User: I am looking at a helical face of the Apea-like HEPN domain-containing protein from Cyanobacteriota. Greasy side chains lie there among many arginines and a few acids and histidines, and a 93-residue minibinder covers them with its first and third helices. These are the two chains.
Target: MFLVQDSSLSRENRIKQFLTEEPSLSALLSVIHFEWTLRRAIIAIGTSPNVLVRAKLKNCHGLDKYKDVWKDEVFPNVQLRLPEVVQNWDGLGRAFRLRHRLVHGATSCEPGYARERVDWAIDAANDVRAICIDKNINLDARLPVRRNAKS
Starting binder: QKKSSEKSIEFAIEMAKFVVEFIAERIRDDDDDDDDEKFYKSIFKLIKEIFKAVEKAEKSNNVKDAQELVRMVIKLVLKFAMRFSYDDDDDDD

Predicted starting complex, target first:
């Protein structure tokens, strides 16, 4: 059951292990991990063919756009909005803002500050994964394929 | 127990290997998007340079080589994060 879940859990634990020595790295990786998790969940649970869902996601660069795509593609199938799925939505937003500061030239962050945001991003990824598990979808495996009708 | 400098070098090497694998796996999930060929070429070039830096740090057992490796790894992650993460590249927080 858990080979793929062990892989995600192992990666989350490794991201946390960098907090003492490289808190900025942990903060960046935790948000990348959340976005990967979220994008795969939207593709897996979405309504449209995969190519169309991926096109919508290519233009997502922040939480507001992810909320919109979730509402369009996932809400019809799960009846939950993304902020209802992520238990600490404000914490996730703070993790994204830290990532923004680091990308725009902040050279470091305090380990405790980073730890909170890393935990919030990882918790958010787990919240999303739980929805997928309820749908019998393993995000660490190959995703379901929905194709356009040929025309 | 290992000396502080040896722990720093081992940490940098293990971190580099993990991060490279982490990024490479995310790139593989995007394999049907051909518009980003130049970006992925630059990422793979940096990954190759990081592998060389890992080899150098392993052989030299030198703290300065490990520190350079860490800087290269952070550069890789920043480059990747910038590509997939912003709503508007022009705006400030």
């Amino acid at each position: 059951m858990f080979l793929v879940q062990d892989s995600s859990l192992s990666r989350e634990n490794r991201i946390k292990q960098f907090l003492t020595e490289e808190p900025s790295l942990s903060a960046l990786l935790s948000v990348i991990h959340f976005e990967w998790t979220l994008r795969r969940a939207i593709i897996a649970i979405g309504t449209s063919p995969n190519v169309l869902v991926r096109a919508k996601l290519k233009n997502c660069h922040g939480l507001d756009k992810y909320k919109d795509v979730w509402k369009d593609e996932v809400f019809p199938n799960v009846q939950l909005r993304l902020p209802e799925v992520v238990q600490n939505w404000d914490g996730l937003g703070r993790a994204f803002r830290l990532r923004h500061r680091l990308v725009h030239g902040a050279t470091s962050c305090e380990p405790g500050y980073a730890r909170e945001r890393v935990d919030w991003a990882i918790d958010a990824a787990n919240d999303v994964r739980a929805i997928c598990i309820d749908k019998n979808i393993n995000l660490d495996a190959r995703l379901p394929v929905r194709r356009n009708a040929k025309s | 127990q290992k000396k502080s400098s040896e722990k720093s070098i081992e940490f940098a090497i293990e971190m580099a290997k993990f991060v490279v694998e982490f990024i490479a796996e995310r790139i593989r999930d995007d394999d049907d998007d051909d518009d980003d060929e130049k970006f992925y070429k630059s990422i793979f070039k940096l990954i190759k340079e990081i592998f060389k830096a890992v080899e150098k740090a392993e052989k030299s057992n030198n703290v300065k080589d490990a520190q350079e490796l860490v800087r290269m790894v952070i550069k890789l992650v920043l480059k990747f994060a910038m590509r997939f993460s912003y709503d508007d590249d022009d705006d400030d927080d």
What holds them together at the outset?

Expert: On the target, Phe18, Leu25, Leu28, Leu29, Ile32 and Val103 make up the greasy part, with Arg11, Arg14, Arg40, Lys58 and Arg99 supplying positive charge. The binder's helix 1 brings Phe11, Phe18 and Phe22 to it, and helix 3 brings Val77, Leu78 and Phe80. Binder Asp29 pairs with target Arg40. Everything here, structures and outcomes alike, is computed; no assay stands behind it. Each variant is compared with the best design so far, the baseline, and replaces it only if predicted to be better.

User: Start with two loop positions. Are p.Asp35Lys and p.Ser85Thr predicted to weaken the interaction between the binder and the target?

Expert: No, the predicted interaction is essentially unaffected, and the baseline stays. Asp35 forms a salt bridge with target Lys58; Lys35 has the same charge as that residue and hardly meets it. Thr85 still rests against target Arg99, as Ser85 does. The lost salt bridge probably matters little to the complex as a whole.

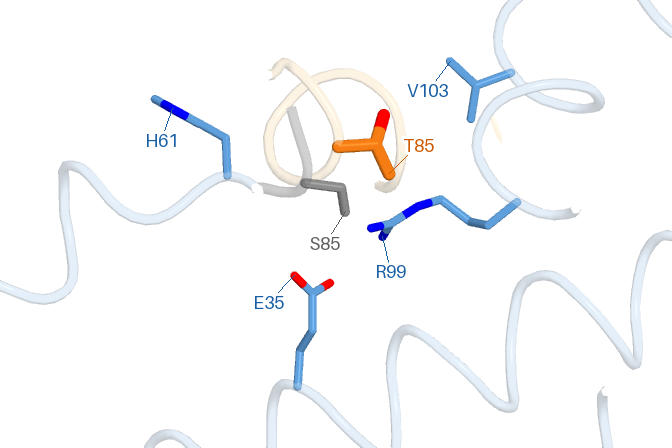
Close-up of p.Ser85Thr, with the old side chain in gray, the new one in orange and target residues Glu35, His61, Arg99 and Val103 in blue. These views use one predicted model apiece and draw its polar contacts as dashes; a bond that most other predictions lack is treated as absent in the text.

User: Next, three substitutions in helix 1, p.Phe11Tyr, p.Glu14Lys and p.Arg26Thr, and one in helix 3, p.Arg83Leu. Is the binder predicted to attach to the target better than before?

Expert: About as before, according to the prediction, so nothing is carried forward. Tyr11 keeps Phe11's contacts with target Phe18 and Glu21. Arg26 sits near target Arg11, hydrogen-bonds to His33 and lies against Trp36; Thr26 keeps Trp36 and hydrogen-bonds to Arg11 instead. Positions 14 and 83 have little contact either way. The binder shifts, and Asp29 loses its hydrogen bonds to Trp36 and Arg54. Gains and losses may roughly cancel.

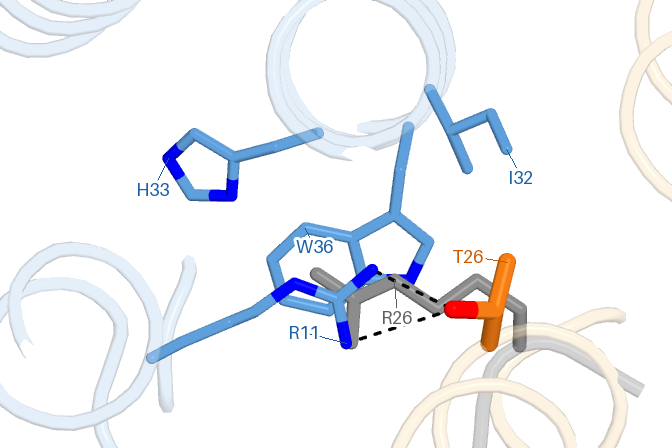
Close-up of p.Arg26Thr, with target residues Arg11, Ile32, His33 and Trp36.

User: Is the target predicted to be held less tightly after p.Phe22Ile and p.Arg26Tyr, both in helix 1?

Expert: Yes, far less tightly, by prediction. Phe22 reaches target Arg11, Ile15, Leu29, Ile32 and His33, whereas Ile22 keeps only Arg11. Tyr26 touches Ile32 and Trp36 but gives up the hydrogen bond to His33. A likely reason is that the smaller isoleucine leaves the greasy patch uncovered, though the two substitutions are not separated.

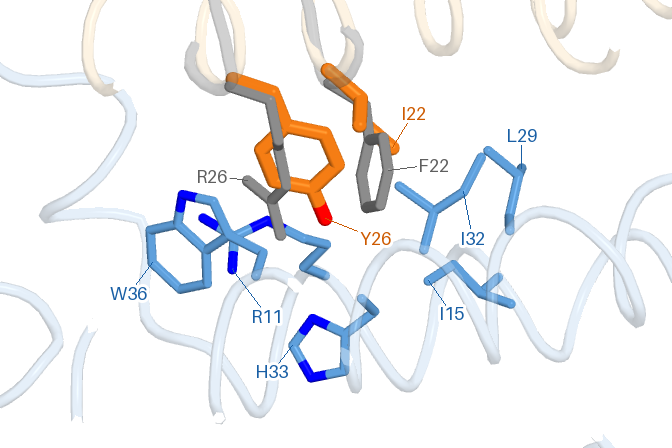
Close-up of p.Phe22Ile and p.Arg26Tyr, with target residues Arg11, Ile15, Leu29, Ile32, His33 and Trp36.

User: Staying in helix 1, are p.Phe18Gln and p.Arg26Asn predicted to weaken the interaction?

Expert: Yes, the modelled interaction is much weaker. The binder's Phe18 lies against target Arg11, Arg14, Ile15 and Phe18; Gln18 makes only glancing contact. Asn26 keeps Trp36 but loses His33. Elsewhere, Val70 comes away from target Glu22. Polar glutamine probably suits this greasy spot poorly, but Asn26 may share the blame.

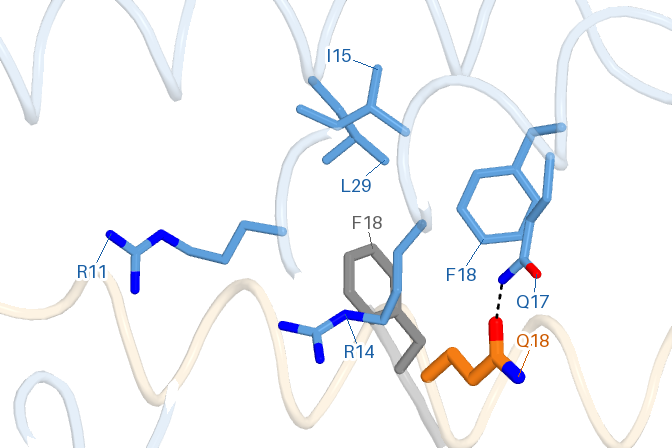
Close-up of p.Phe18Gln, with target residues Arg11, Arg14, Ile15, Gln17, Phe18 and Leu29.

User: Now helix 3. With p.Val70Asn and p.Met82Trp, is the binder expected to attach better than before?

Expert: No, it is predicted to attach less well. Asn70 replaces Val70's packing against target Glu22 with a hydrogen bond to the same residue. Trp82 keeps Met82's contact with Val103 and adds His104. On paper nothing important is lost, so the contacts do not explain the result, nor do they show which substitution is responsible.

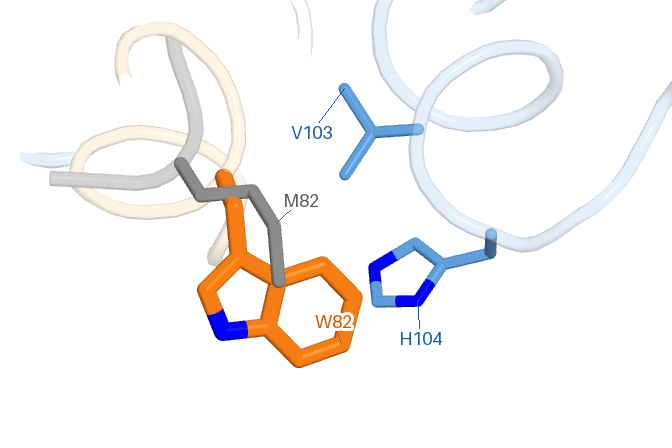
Close-up of p.Met82Trp, with target residues Val103 and His104.

User: Is the target expected to be held less tightly after p.Phe11Gln in helix 1 and p.Asp91Ala in the tail?

Expert: No, about equally tightly, as far as the prediction can tell. Phe11 packs against target Phe18 and Glu21; Gln11 only grazes Glu21. Position 91 has no firm contact before or after. Meanwhile Met15 picks up target Glu22. Phe11's contacts are perhaps partly dispensable here, and the baseline is still the starting design.

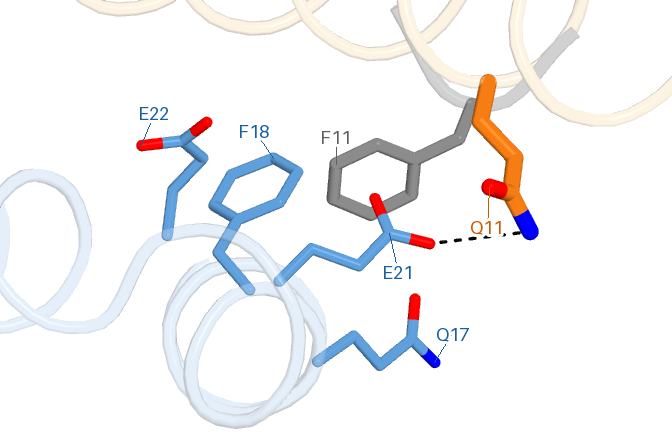
Close-up of p.Phe11Gln, with target residues Gln17, Phe18, Glu21 and Glu22.

User: Four together: p.Met15Ala in helix 1, p.Met82Lys in helix 3, and p.Ser85Glu and p.Tyr86Gly in the loop that follows. Are they predicted to weaken the interaction?

Expert: No, the interaction is predicted to tighten, and all four carry forward into a new baseline. Ser85 only rests against target Arg99; Glu85 forms a salt bridge with it, hydrogen-bonds to His100 and also touches Val103. Ala15 keeps target Phe18 but drops Leu25, Lys82 still lies along Val103, and position 86 touches little either way. The acid facing an arginine is a plausible source of the gain, but the group is not taken apart.

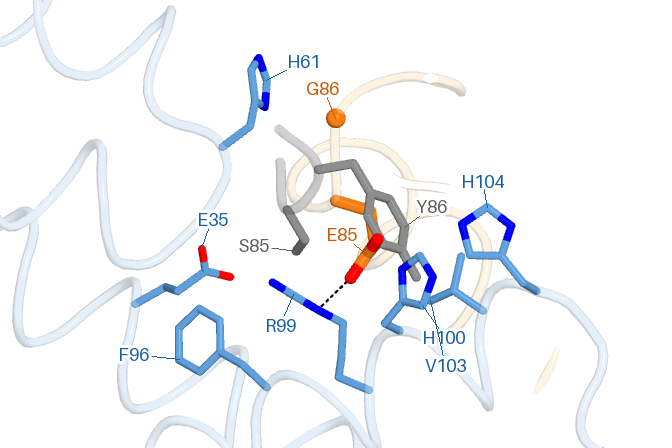
Close-up of p.Ser85Glu and p.Tyr86Gly, with target residues Glu35, His61, Phe96, Arg99, His100, Val103 and His104.

User: On that new baseline, is the binder predicted to attach better with p.Ala81Trp in helix 3 and p.Asp90Tyr in the tail?

Expert: No, it attaches far less well in the prediction. Ala81 brushes past target Leu28, Ile32, Arg99 and Val103. Trp81 packs firmly on Ile32, Glu35, Arg99 and Val103, yet Lys82 loses Val103 and Glu85 loses its packing on His100. Tyr90 makes only faint contacts. So large a side chain may crowd a place where a small one fits; more contact is not always better.

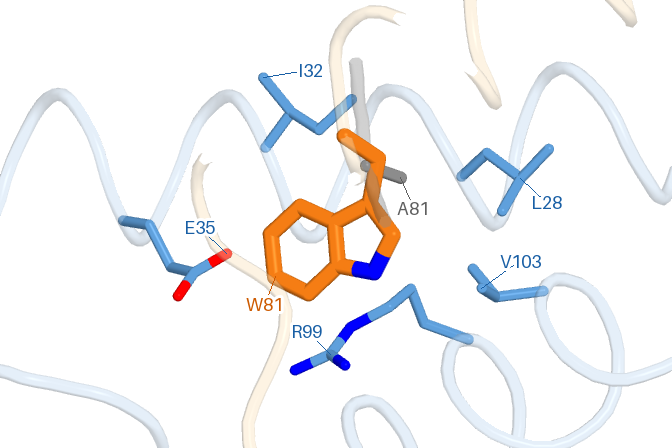
Close-up of p.Ala81Trp, with target residues Leu28, Ile32, Glu35, Arg99 and Val103.

User: Is the target predicted to be held less tightly after p.Val19Phe in helix 1 and p.Val70Tyr in helix 3?

Expert: Yes, far less tightly, by the computed ranking. Val19 lightly touches target Leu25 and Leu29, and Val70 packs against Glu22. For the variant, the model gives no placement reliable enough to read contacts from. Both new side chains are much bulkier, so crowding is a reasonable guess, but no more than that.

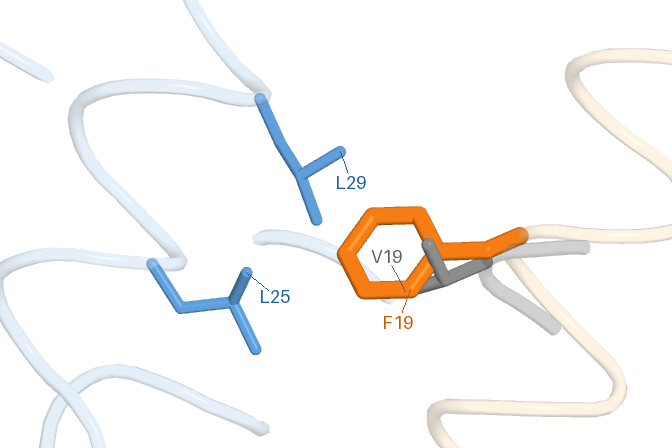
Close-up of p.Val19Phe, with target residues Leu25 and Leu29.

User: Back to two helix 1 phenylalanines. Are p.Phe11Ser and p.Phe18Tyr predicted to weaken the interaction?

Expert: Yes, the expected weakening is large. Ser11 loses all of Phe11's contacts, which in this baseline are target Phe18, Glu21 and Glu22. Tyr18 keeps target Arg14 and Phe18 but leaves Arg11 and Ile15. Tyrosine's added polar group may be unwelcome at this greasy spot, though the loss at position 11 cannot be ruled out as a cause.

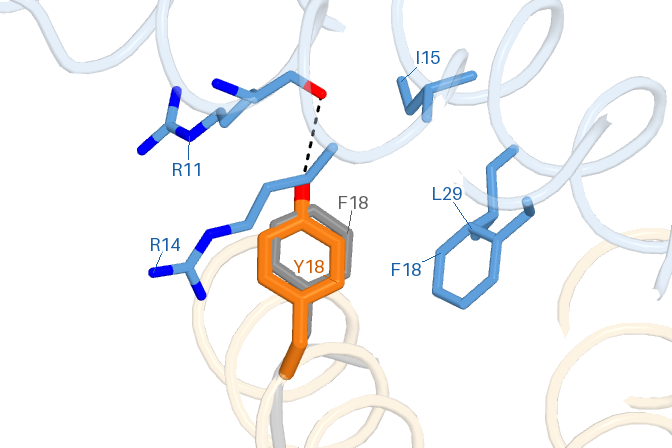
Close-up of p.Phe18Tyr, with target residues Arg11, Arg14, Ile15, Phe18 and Leu29.

User: What about p.Ala15Glu and p.Asp29Glu in helix 1, p.Asp33Glu in the loop after it, and p.Ile74Val in helix 3? Is the binder expected to attach better?

Expert: No, the prediction has it attaching less well. Glu15 gains target Leu25 but sits close to Glu22, another negative charge. Glu29 keeps Asp29's contacts with Trp36 and Arg40 but not the backbone hydrogen bond to Arg54. Positions 33 and 74 change little, while the binder shifts and Glu85 loses its packing on His100. Repulsion between Glu15 and Glu22 could contribute, but the four are not separated.

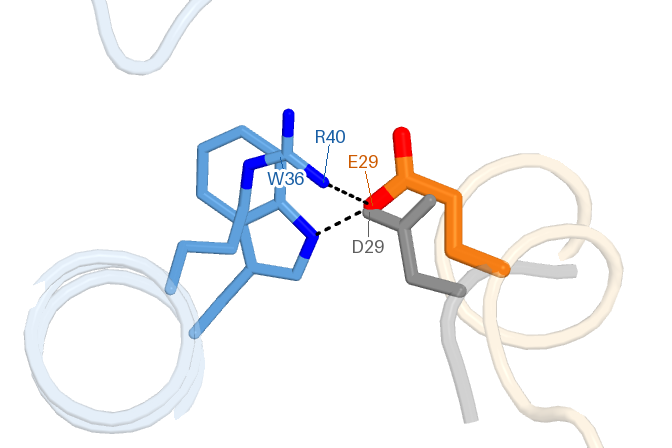
Close-up of p.Asp29Glu, with target residues Trp36 and Arg40.

User: Is the target expected to be held less tightly after p.Phe11Asn, p.Asp34Leu, p.Val70Ser and p.Glu85Val, which are spread over helix 1, both loops and helix 3?

Expert: Yes, less tightly, in the model's estimate. Val85 still packs on target Arg99 and Val103 but has no charge to pair with Arg99, and the hydrogen bond to His100 goes too. Asn11 loses its contacts, Ser70 hardly meets Glu22, and position 34 touches nothing firmly before or after. Losing the acid at 85 is a likely contributor, alongside the others.

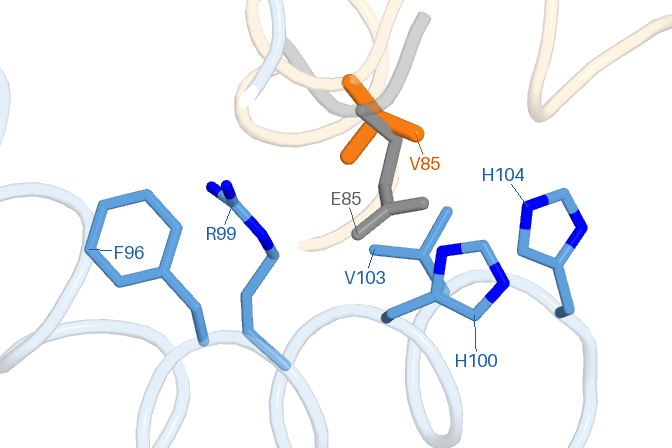
Close-up of p.Glu85Val, with target residues Phe96, Arg99, His100, Val103 and His104.

User: Are p.Asp29Thr in helix 1 and p.Asp93Leu at the very end of the chain predicted to weaken the interaction?

Expert: No, it is predicted to stay essentially the same, and the baseline is kept. Thr29 still hydrogen-bonds to target Trp36 and packs on Arg40, but without a charge it loses the salt bridge to Arg40. Glu25 also lets go of Arg11. In return, Asp31 forms a salt bridge with Arg54, which may make up for part of the loss. Position 93 has no firm contact either way.

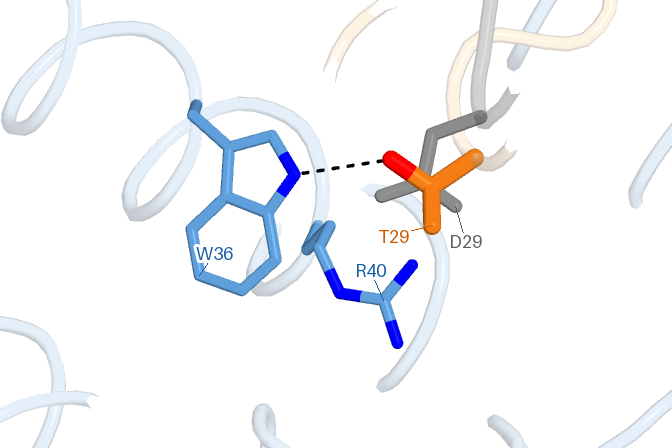
Close-up of p.Asp29Thr, with target residues Trp36 and Arg40.

User: With p.Phe18His in helix 1 and p.Leu78Ile in helix 3, is the binder predicted to attach better than before?

Expert: No, less well, by prediction. His18 keeps only target Arg14, losing Arg11, Ile15 and Phe18. Ile78 holds on to both of Leu78's partners, Leu28 and Val103. The contacts therefore point towards position 18, where a more polar ring probably covers the greasy residues less well, but they do not prove it.

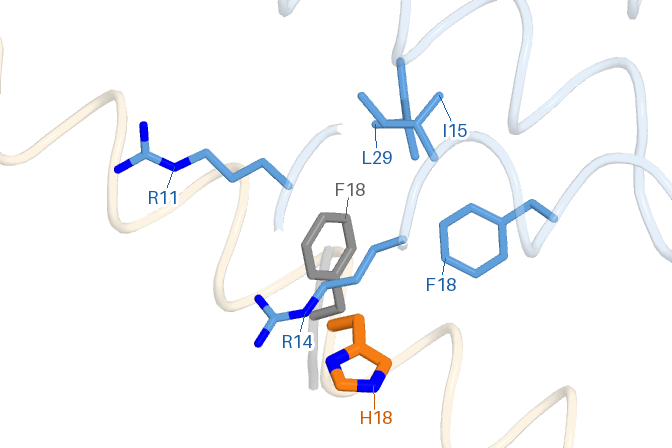
Close-up of p.Phe18His, with target residues Arg11, Arg14, Ile15, Phe18 and Leu29.

User: Is the target predicted to be held less tightly after p.Phe22Met in helix 1 and p.Asp33His in the following loop?

Expert: No, more tightly, according to the prediction, and both substitutions join the baseline. Met22 packs on target Arg11, Leu29, Ile32 and His33, giving up only Ile15 from Phe22's set. His33 of the binder makes no firm contact, where Asp33 barely reached Lys58. Nearby, Glu25 gains Trp36, and Leu78 gains Leu102. Methionine's long, nonpolar side chain plausibly suits this patch, although the pair is not split.

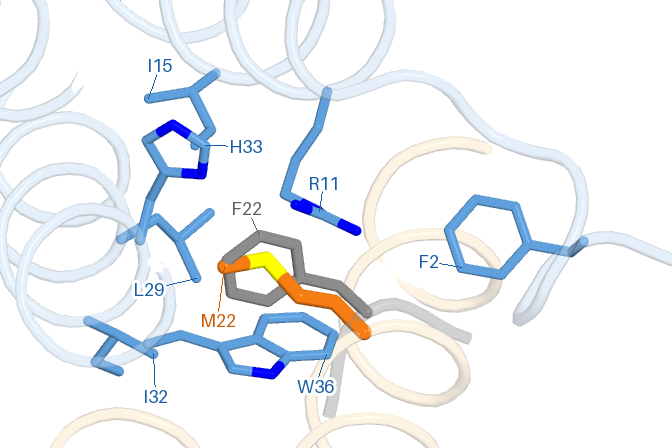
Close-up of p.Phe22Met, with target residues Phe2, Arg11, Ile15, Leu29, Ile32, His33 and Trp36.

User: On this latest baseline, are p.Phe11His, p.Phe18Asn, p.Leu78Phe and p.Asp87Glu predicted to weaken the interaction?

Expert: Yes, the interaction is predicted to be far weaker. The model finds no dependable placement, so there are no new contacts to compare. At stake are Phe11's and Phe18's packing around target Phe18, and Leu78's on Leu28, Leu102 and Val103; Asp87 has no firm contact to lose. Swapping Phe18 for small, polar asparagine is a likely part of the problem, but four substitutions came at once.

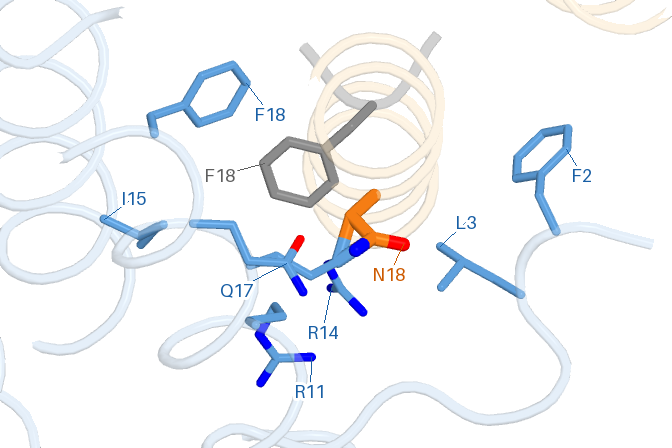
Close-up of p.Phe18Asn, with target residues Phe2, Leu3, Arg11, Arg14, Ile15, Gln17 and Phe18.

User: Which design is the overall best, then?

Expert: The baseline with p.Met15Ala, p.Phe22Met, p.Asp33His, p.Met82Lys, p.Ser85Glu and p.Tyr86Gly, predicted to bind better than the starting design.
Best design: QKKSSEKSIEFAIEAAKFVVEMIAERIRDDDDHDDDEKFYKSIFKLIKEIFKAVEKAEKSNNVKDAQELVRMVIKLVLKFAKRFEGDDDDDDD
In its modelled complex, Glu85 hydrogen-bonds to target His100 and His104, and Asp29 keeps its salt bridge to Arg40.

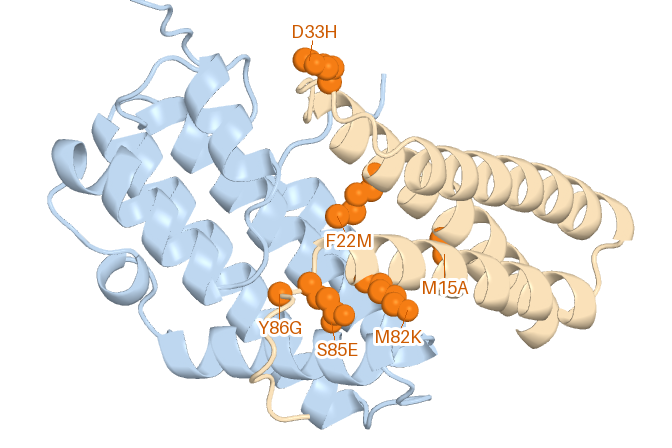
The whole final complex, target pale blue and binder pale orange, with the side chains that differ from the start as orange spheres.

User: What does this target want from a binder?

Expert: The predictions favor a greasy core with charge at its rim. At position 18, keep phenylalanine against target Arg11, Arg14, Ile15 and Phe18: glutamine, tyrosine, histidine and asparagine all came in variants that lost ground, though never alone. At 22, use a long or large nonpolar side chain, methionine or phenylalanine, to cover Leu29 and Ile32; isoleucine came with a large loss. On helix 3, leucine at 78 and valine at 70 are the safer choices, since their replacements appeared only in weaker variants.

At the rim, an acid at 85 suits Arg99 and the neighboring histidines. Serine and threonine there look interchangeable, and valine came in a weaker group. At 29, aspartate and threonine both hold on to Trp36. Position 11 is more forgiving: tyrosine and glutamine cost little, while serine, asparagine and histidine appeared only in losing groups.

What to avoid is bulk at 19 and 81, where large aromatics accompanied large losses, and a negative charge at 15, close to target Glu22. All of these substitutions were tried in company, so each lesson is a lean, not a proof.